# Fitting a minibinder to a TubC docking domain

The site on this target, a TubC N-terminal docking domain-containing protein from Gemmata, posed a mixed chemical problem. An exposed strand offered backbone hydrogen bonds, while nearby helices scattered nonpolar side chains among histidines and charges. A binder had to cover the greasy patches without leaving polar groups buried and unpaired.

Target sequence: MTTTAILTVPDLLSDLDAAGVRLWSESGNIHYRSPSPLGPELRDAIIASKPELLVHLAEWDGAEAIRLEQEADGLVESLGILANDPVIQEAADRCVHAHHRNDMTGVRAACAVVEDRARKLAKGRNAA

Starting 64-residue minibinder: MSEEIKELLKNANDYEAQSKIINFLLDTIEDEEVDLSLLKNKKIAERIKKFIKVYGKKKYKGEI

Folding the sequences together gives this model.
Amino acid sequence: MTTTAILTVPDLLSDLDAAGVRLWSESGNIHYRSPSPLGPELRDAIIASKPELLVHLAEWDGAEAIRLEQEADGLVESLGILANDPVIQEAADRCVHAHHRNDMTGVRAACAVVEDRARKLAKGRNAA
Amino acid sequence: MSEEIKELLKNANDYEAQSKIINFLLDTIEDEEVDLSLLKNKKIAERIKKFIKVYGKKKYKGEI
């Protein structure tokens, strides 16, 4: 047993994202795809956190994720906000990364940032 | 390209269909080309292309 087994689930998910690893659950197991071989340290961390990761992955709802993403894009468009805003671009990028790794919390958080920023930009335009 | 994917592409305004298309492309992009011209809605097509463009190929797979 390695000492790396103590990583928090958020820290592990961050490491997996940095490595480009896509996880999903099926039949009580964790499946992955990655651009490089899964290293022993990440493998051991996944094994150590498997019950928590399965709970996390079970929250994924791809249709809902797309609905949220399209609502956020629709709000930006309806307010006449240019998509080139740096805060919106960064949040949209985080959303794509969260979607790629089946991270429902990440998609929700990123979409909320896009909408909040778009509303603030629209309000500032009207106040000017 | 399977008949299932062709049907999903024809009905891509449905969020469940869009999710299935994205999952298929993320999981099989190295092994199969999908004709995205079947997507009639240009905005939906651009969204799907962004997902597959950003992440590239994932050659390795396994189960834990």

All structures and binding outcomes here were computed, and none was tested by experiment. Each trial was compared with the parent sequence, the best design up to that point. Mutations were always in the binder.

## Trial 1: V54L

The first mutation was V to L at position 54, where the loop valine rested against target V96. Predicted affinity held steady, and the parent sequence stayed. Leucine only grazed V96, so its extra carbon apparently found nothing useful to fill.

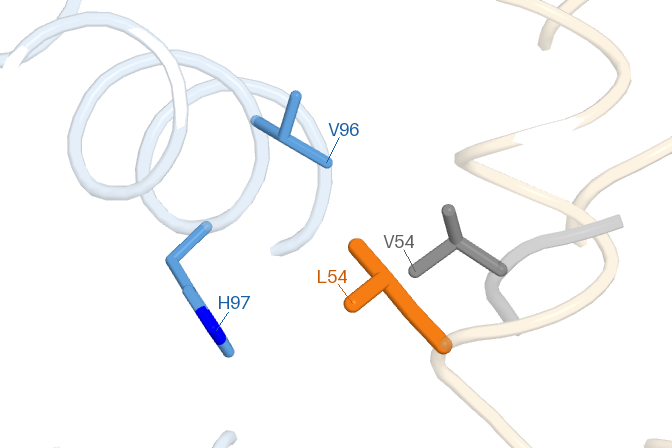
V54L near target V96 and H97, with the old side chain gray, the new one orange and target residues blue. Here and below, any dashes link polar atoms that lie close in one sampled model; some don't hold up in repeat predictions, and the text doesn't count them.

## Trial 2: K58A

K to A at position 58 shortened a loop lysine that touched target R33, S34 and H100 and hydrogen-bonded to G20, R33 and H100. By the model, binding was about as likely as before, and the mutation was not kept. Alanine touched only R33. Fresh contacts elsewhere, including binder D27 with target R33, may have compensated.

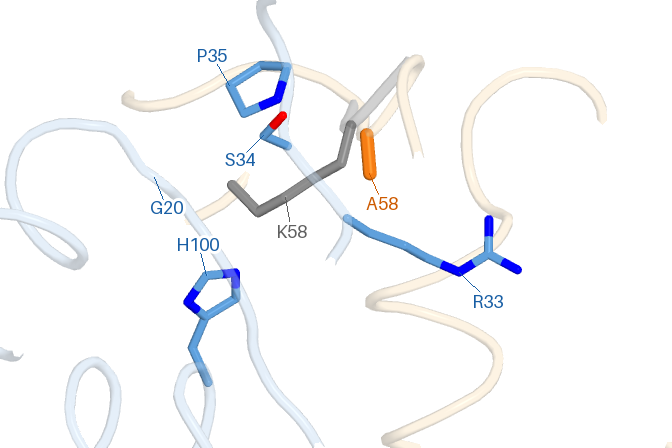
K58A with target G20, R33, S34, P35 and H100.

## Trial 3: I22L and I64R

I to L at position 22 altered a second-helix contact with target I66 and H99. I to R at position 64 replaced the terminal residue, nestled against target Y32, I46 and I47. The variant was a poorer predicted binder and was dropped. It could not be placed reliably on the target. A charge in that nonpolar pocket was a plausible cause, though neither mutation was tried alone.

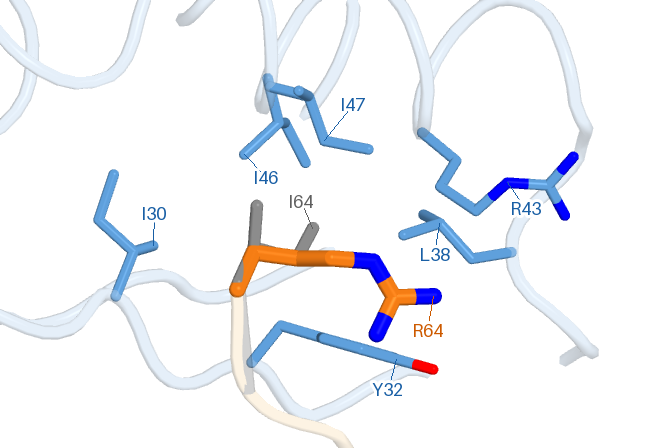
I64R among target I30, Y32, L38, R43, I46 and I47.

## Trial 4: K61P

K to P at position 61 removed a strand lysine lying against target R33, a like charge. Predicted affinity was essentially unchanged, so lysine stayed. Proline still touched R33, but binder K58 lost its hydrogen bond to target H100, perhaps offsetting any relief from repulsion.

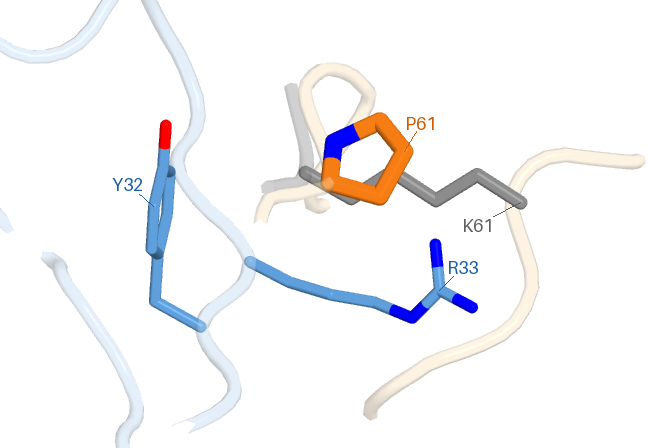
K61P beside target Y32 and R33.

## Trial 5: K59I

K to I at position 59 changed a loop residue whose backbone paired with that of target S34. The variant was an equivalent predicted binder and was set aside. Isoleucine preserved the pairing, suggesting that the main chain did the work here.

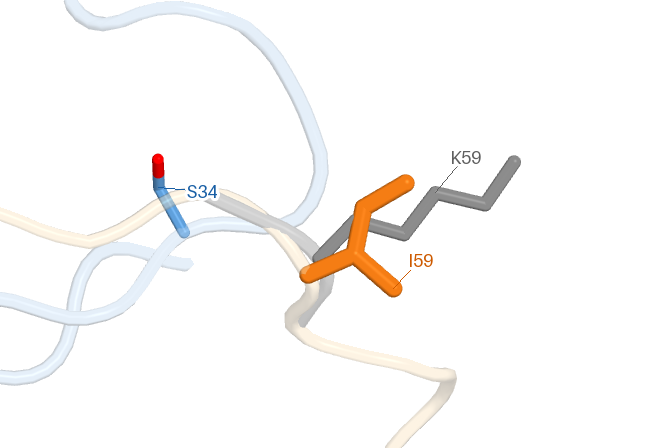
K59I next to target S34.

## Trial 6: Q18N and K58Y

Q to N at position 18 shortened a second-helix residue that touched target I66 and hydrogen-bonded to Q70. K to Y at position 58 replaced the lysine beside target R33, S34 and H100. Predicted affinity fell, and both were discarded. No dependable bound arrangement emerged, so lost reach at 18 could not be distinguished from crowding at 58.

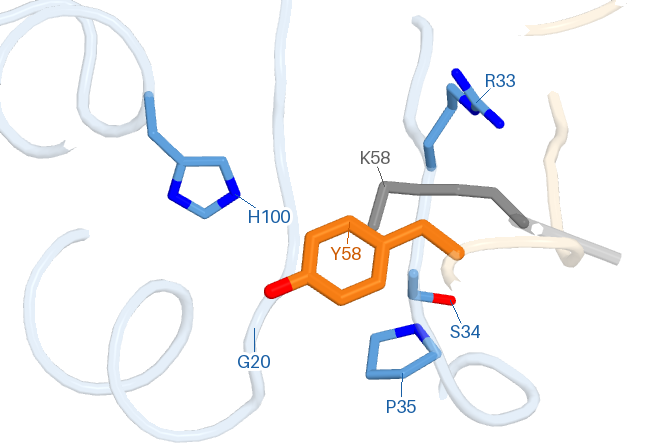
K58Y with target G20, R33, S34, P35 and H100.

## Trial 7: Y55W

Y to W at position 55 enlarged a loop residue that met target V96, H97 and H100 and hydrogen-bonded to H97. The model found binding about equally likely, leaving the parent sequence in place. Tryptophan gave up the H97 bonds and lay against target R22 and H100, apparently an even trade.

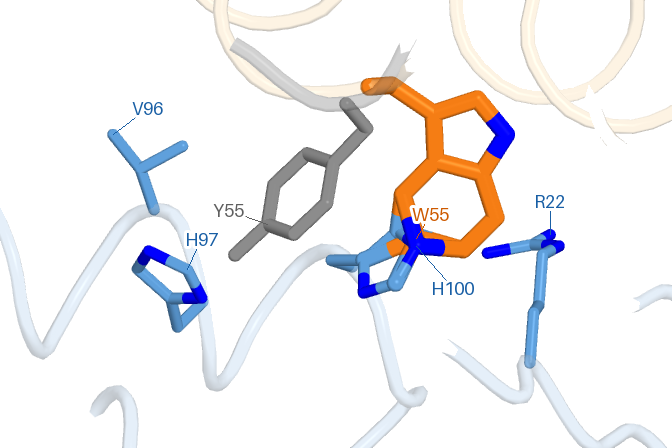
Y55W among target R22, V96, H97 and H100.

## Trial 8: K57R and K58R

K to R at position 57 changed a loop residue that brushed target P35, while K to R at position 58 changed its neighbor, bonded to target G20, R33 and H100. The pair was less likely to bind, by the model, and was rejected. Binder R57 stayed peripheral, but R58 approached target R22. That repulsion may have contributed, as may lost nonpolar contacts from binder I22, L26 and F51.

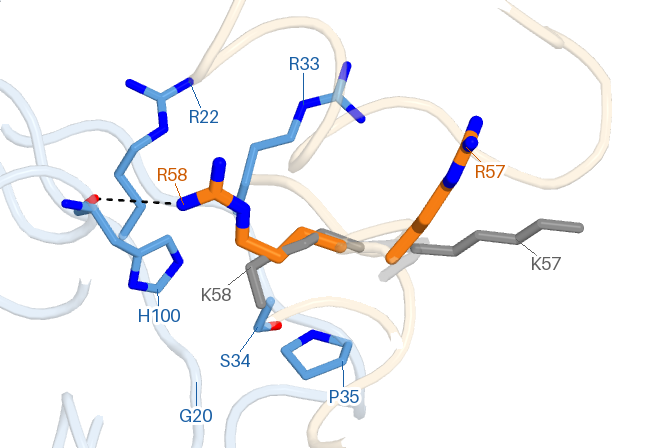
K57R and K58R with target G20, R22, R33, S34, P35 and H100.

## Trial 9: Y15L and N23D

Both mutations lay in the second helix. Y to L at position 15 replaced a ring covering target A63, I66, R67 and Q70, and N to D at position 23 charged a residue hydrogen-bonded to target R22. Predicted affinity rose, and this became the parent sequence. Leucine retained A63, I66 and R67, while aspartate formed a salt bridge with R22. Either a neater nonpolar fit or the charge pairing could have been responsible.

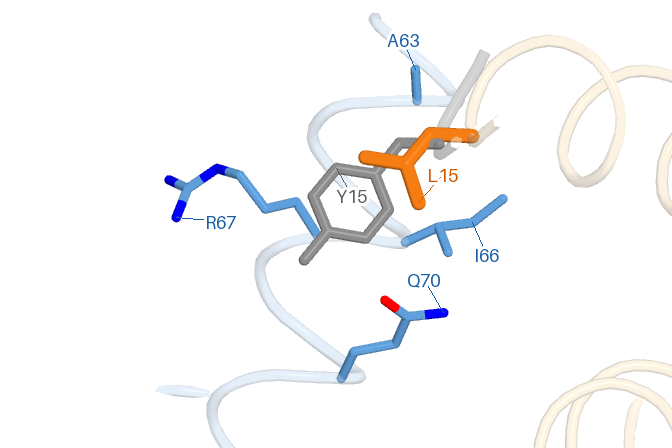
Y15L against target A63, I66, R67 and Q70.

## Trial 10: L25I and T28D

L to I at position 25, in the second helix, accompanied T to D at position 28, in the following loop. Neither original residue consistently touched the target. The result was a better predicted binder, and both were carried forward. The replacements also stayed off the interface, but binder L26 now reached target H99, hinting at an indirect effect on the helix's position.

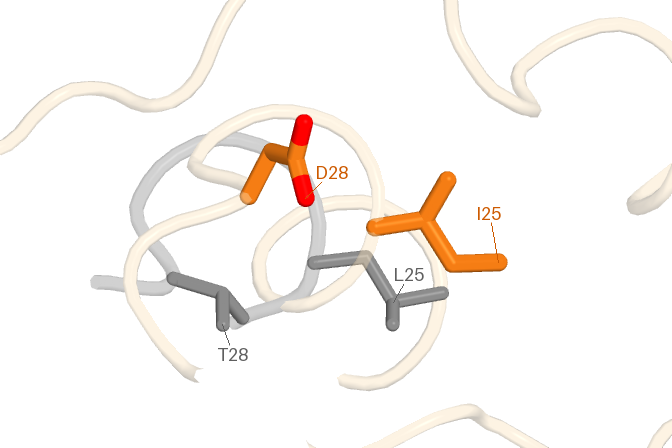
L25I and T28D, with no target residue close enough to draw.

## Trial 11: I29L and K58A

I to L at position 29 altered a loop contact with target R33. It came with K to A at position 58, where lysine now touched target R22, R33, S34 and H100. Predicted affinity fell steeply, and neither was kept. Leucine slipped away from R33, alanine reached neither R22 nor H100, and binder K50 lost a salt bridge to target D73. Either mutation might have loosened the fit.

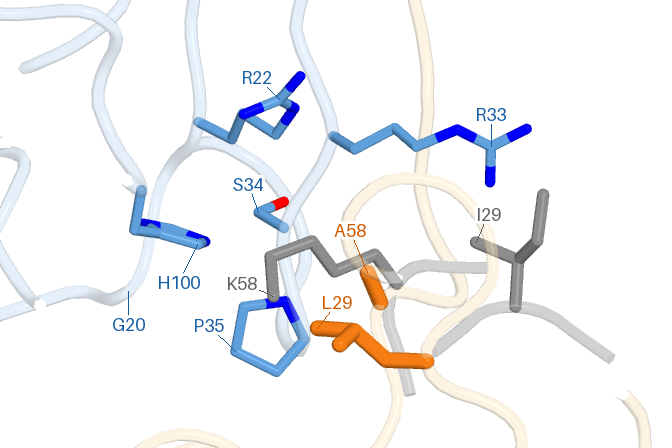
I29L and K58A with target G20, R22, R33, S34, P35 and H100.

## Trial 12: I44F and K58A

I to F at position 44, a third-helix site off the interface, was paired with K to A at position 58, the lysine hydrogen-bonded to target H100. This was a far poorer predicted binder and was abandoned. Phenylalanine made no lasting target contact, and alanine retained only R33 and S34. The bulky ring might also have disturbed the binder's fold.

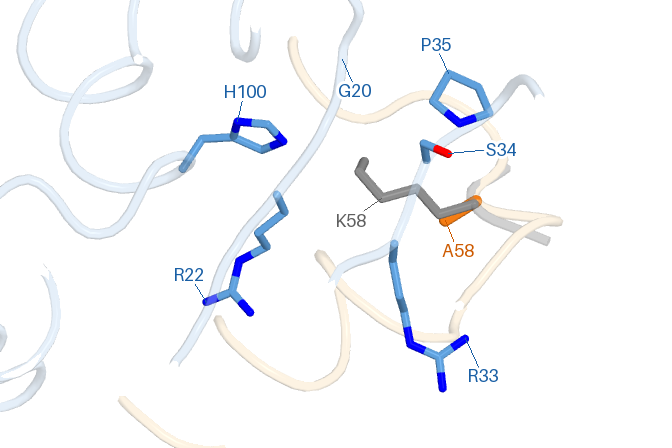
K58A in the I44F variant, with target G20, R22, R33, S34, P35 and H100.

## Trial 13: F24Y and K58A

F to Y at position 24 added a hydroxyl to a second-helix residue clear of the target, while K to A at position 58 again removed the reach to target R22 and H100. Binding became less likely, by the model, and the parent sequence stood. Tyrosine gained no partner, and binder K50 again lost target D73. The recurring pattern cast suspicion on the shared alanine.

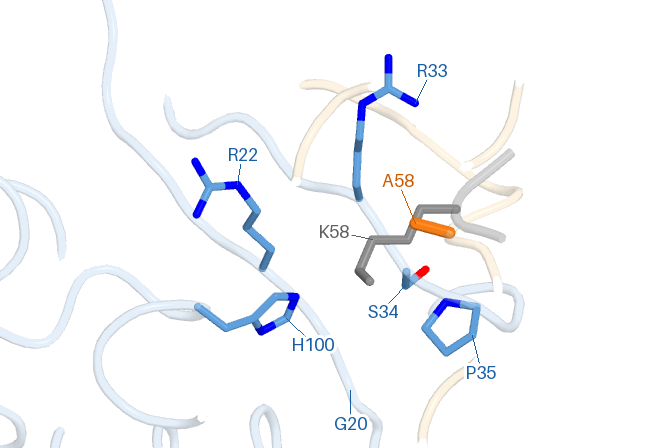
K58A in the F24Y variant, with target G20, R22, R33, S34, P35 and H100.

## Trial 14: L9M and K58A

L to M at position 9, in the first helix away from the target, joined K to A at position 58, beside target R22 and H100. Predicted affinity dropped sharply, so the pair was discarded. Methionine stayed off the interface, and alanine again touched only R33 and S34. Although dispensable in trial 2, the lysine seemed to matter in this parent sequence.

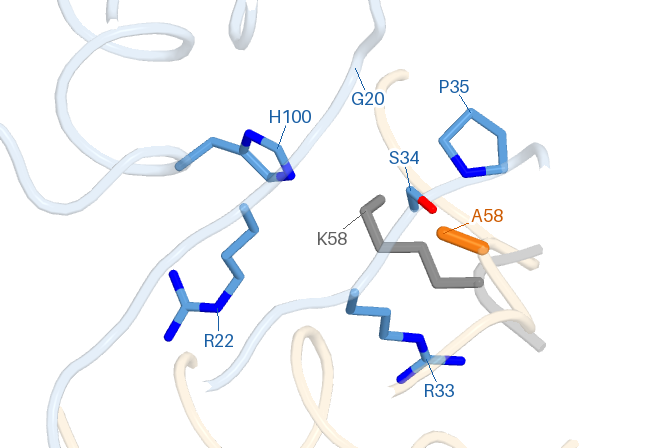
K58A in the L9M variant, with target G20, R22, R33, S34, P35 and H100.

## Trial 15: D23N and F51I

D to N at position 23 reversed the mutation that had formed a salt bridge with target R22. F to I at position 51 replaced a third-helix ring resting on target V96 and H99. This design was more likely to bind, by the model, and became the parent sequence. Asparagine hydrogen-bonded to R22, while isoleucine lay against H99 and H100, its backbone bonding to H100. The smaller side chain may have seated the helix better, though its effect was not isolated.

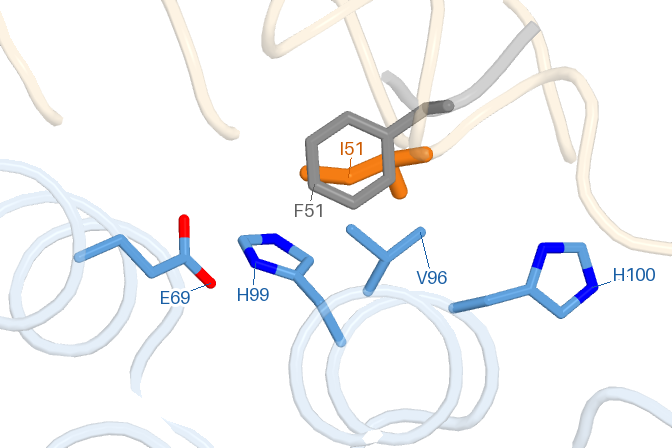
F51I near target E69, V96, H99 and H100.

## Trial 16: L9M

L to M at position 9 was tried alone, at a site that still lay away from the target. Predicted affinity rose, and the mutation was kept. Methionine made no regular target contact, and the interface changes did not explain the gain. The result did strengthen the inference that K58A had caused the drop in trial 14, although the parent sequences differed.

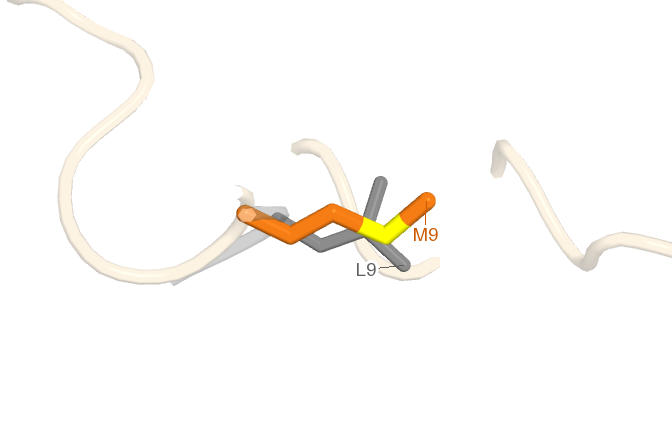
L9M, with no target residue close enough to draw.

## What this target wants from a binder

The best design overall came from trial 16. It carried L9M, Y15L, L25I, T28D and F51I and was a far better predicted binder than the starting design.

Final sequence: MSEEIKELMKNANDLEAQSKIINFILDDIEDEEVDLSLLKNKKIAERIKKIIKVYGKKKYKGEI

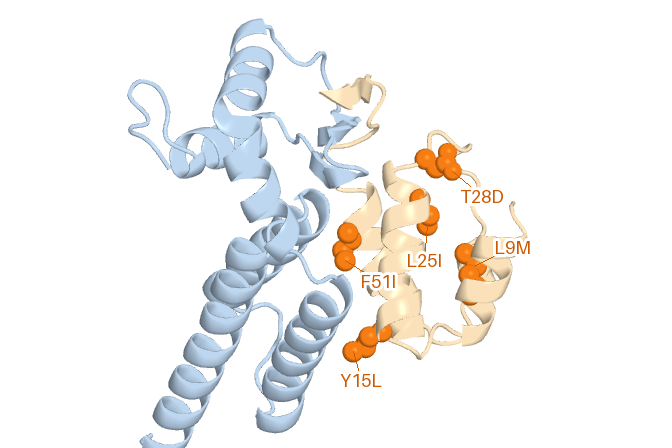
The final complex, with the target pale blue, the binder pale orange and side chains that differ from the start as orange spheres.

The predictions favored a binder whose residues 59 to 64 paired through their backbone with the target strand from I30 to S34. Side chains at 59 and 61 tolerated change, while nonpolar I64 suited the pocket of target Y32, I46 and I47. Aliphatic residues served at 15, against target A63 and I66, and at 26 and 51, against target H100. Position 55 accepted either aromatic residue tried.

Polar contacts completed the modelled interface. Binder D27 and a neutral N23 met target R22, binder K43 paired with target E77, and binder R47 with target E69 and D73.

The predictions also favored keeping lysine at 58, since every replacement was neutral or belonged to a poorer variant. Arginine at 64 or 58 looked worth avoiding, although both were tried only in pairs. Positions off the interface deserved attention too, as did retesting a mutation whenever the parent sequence changed.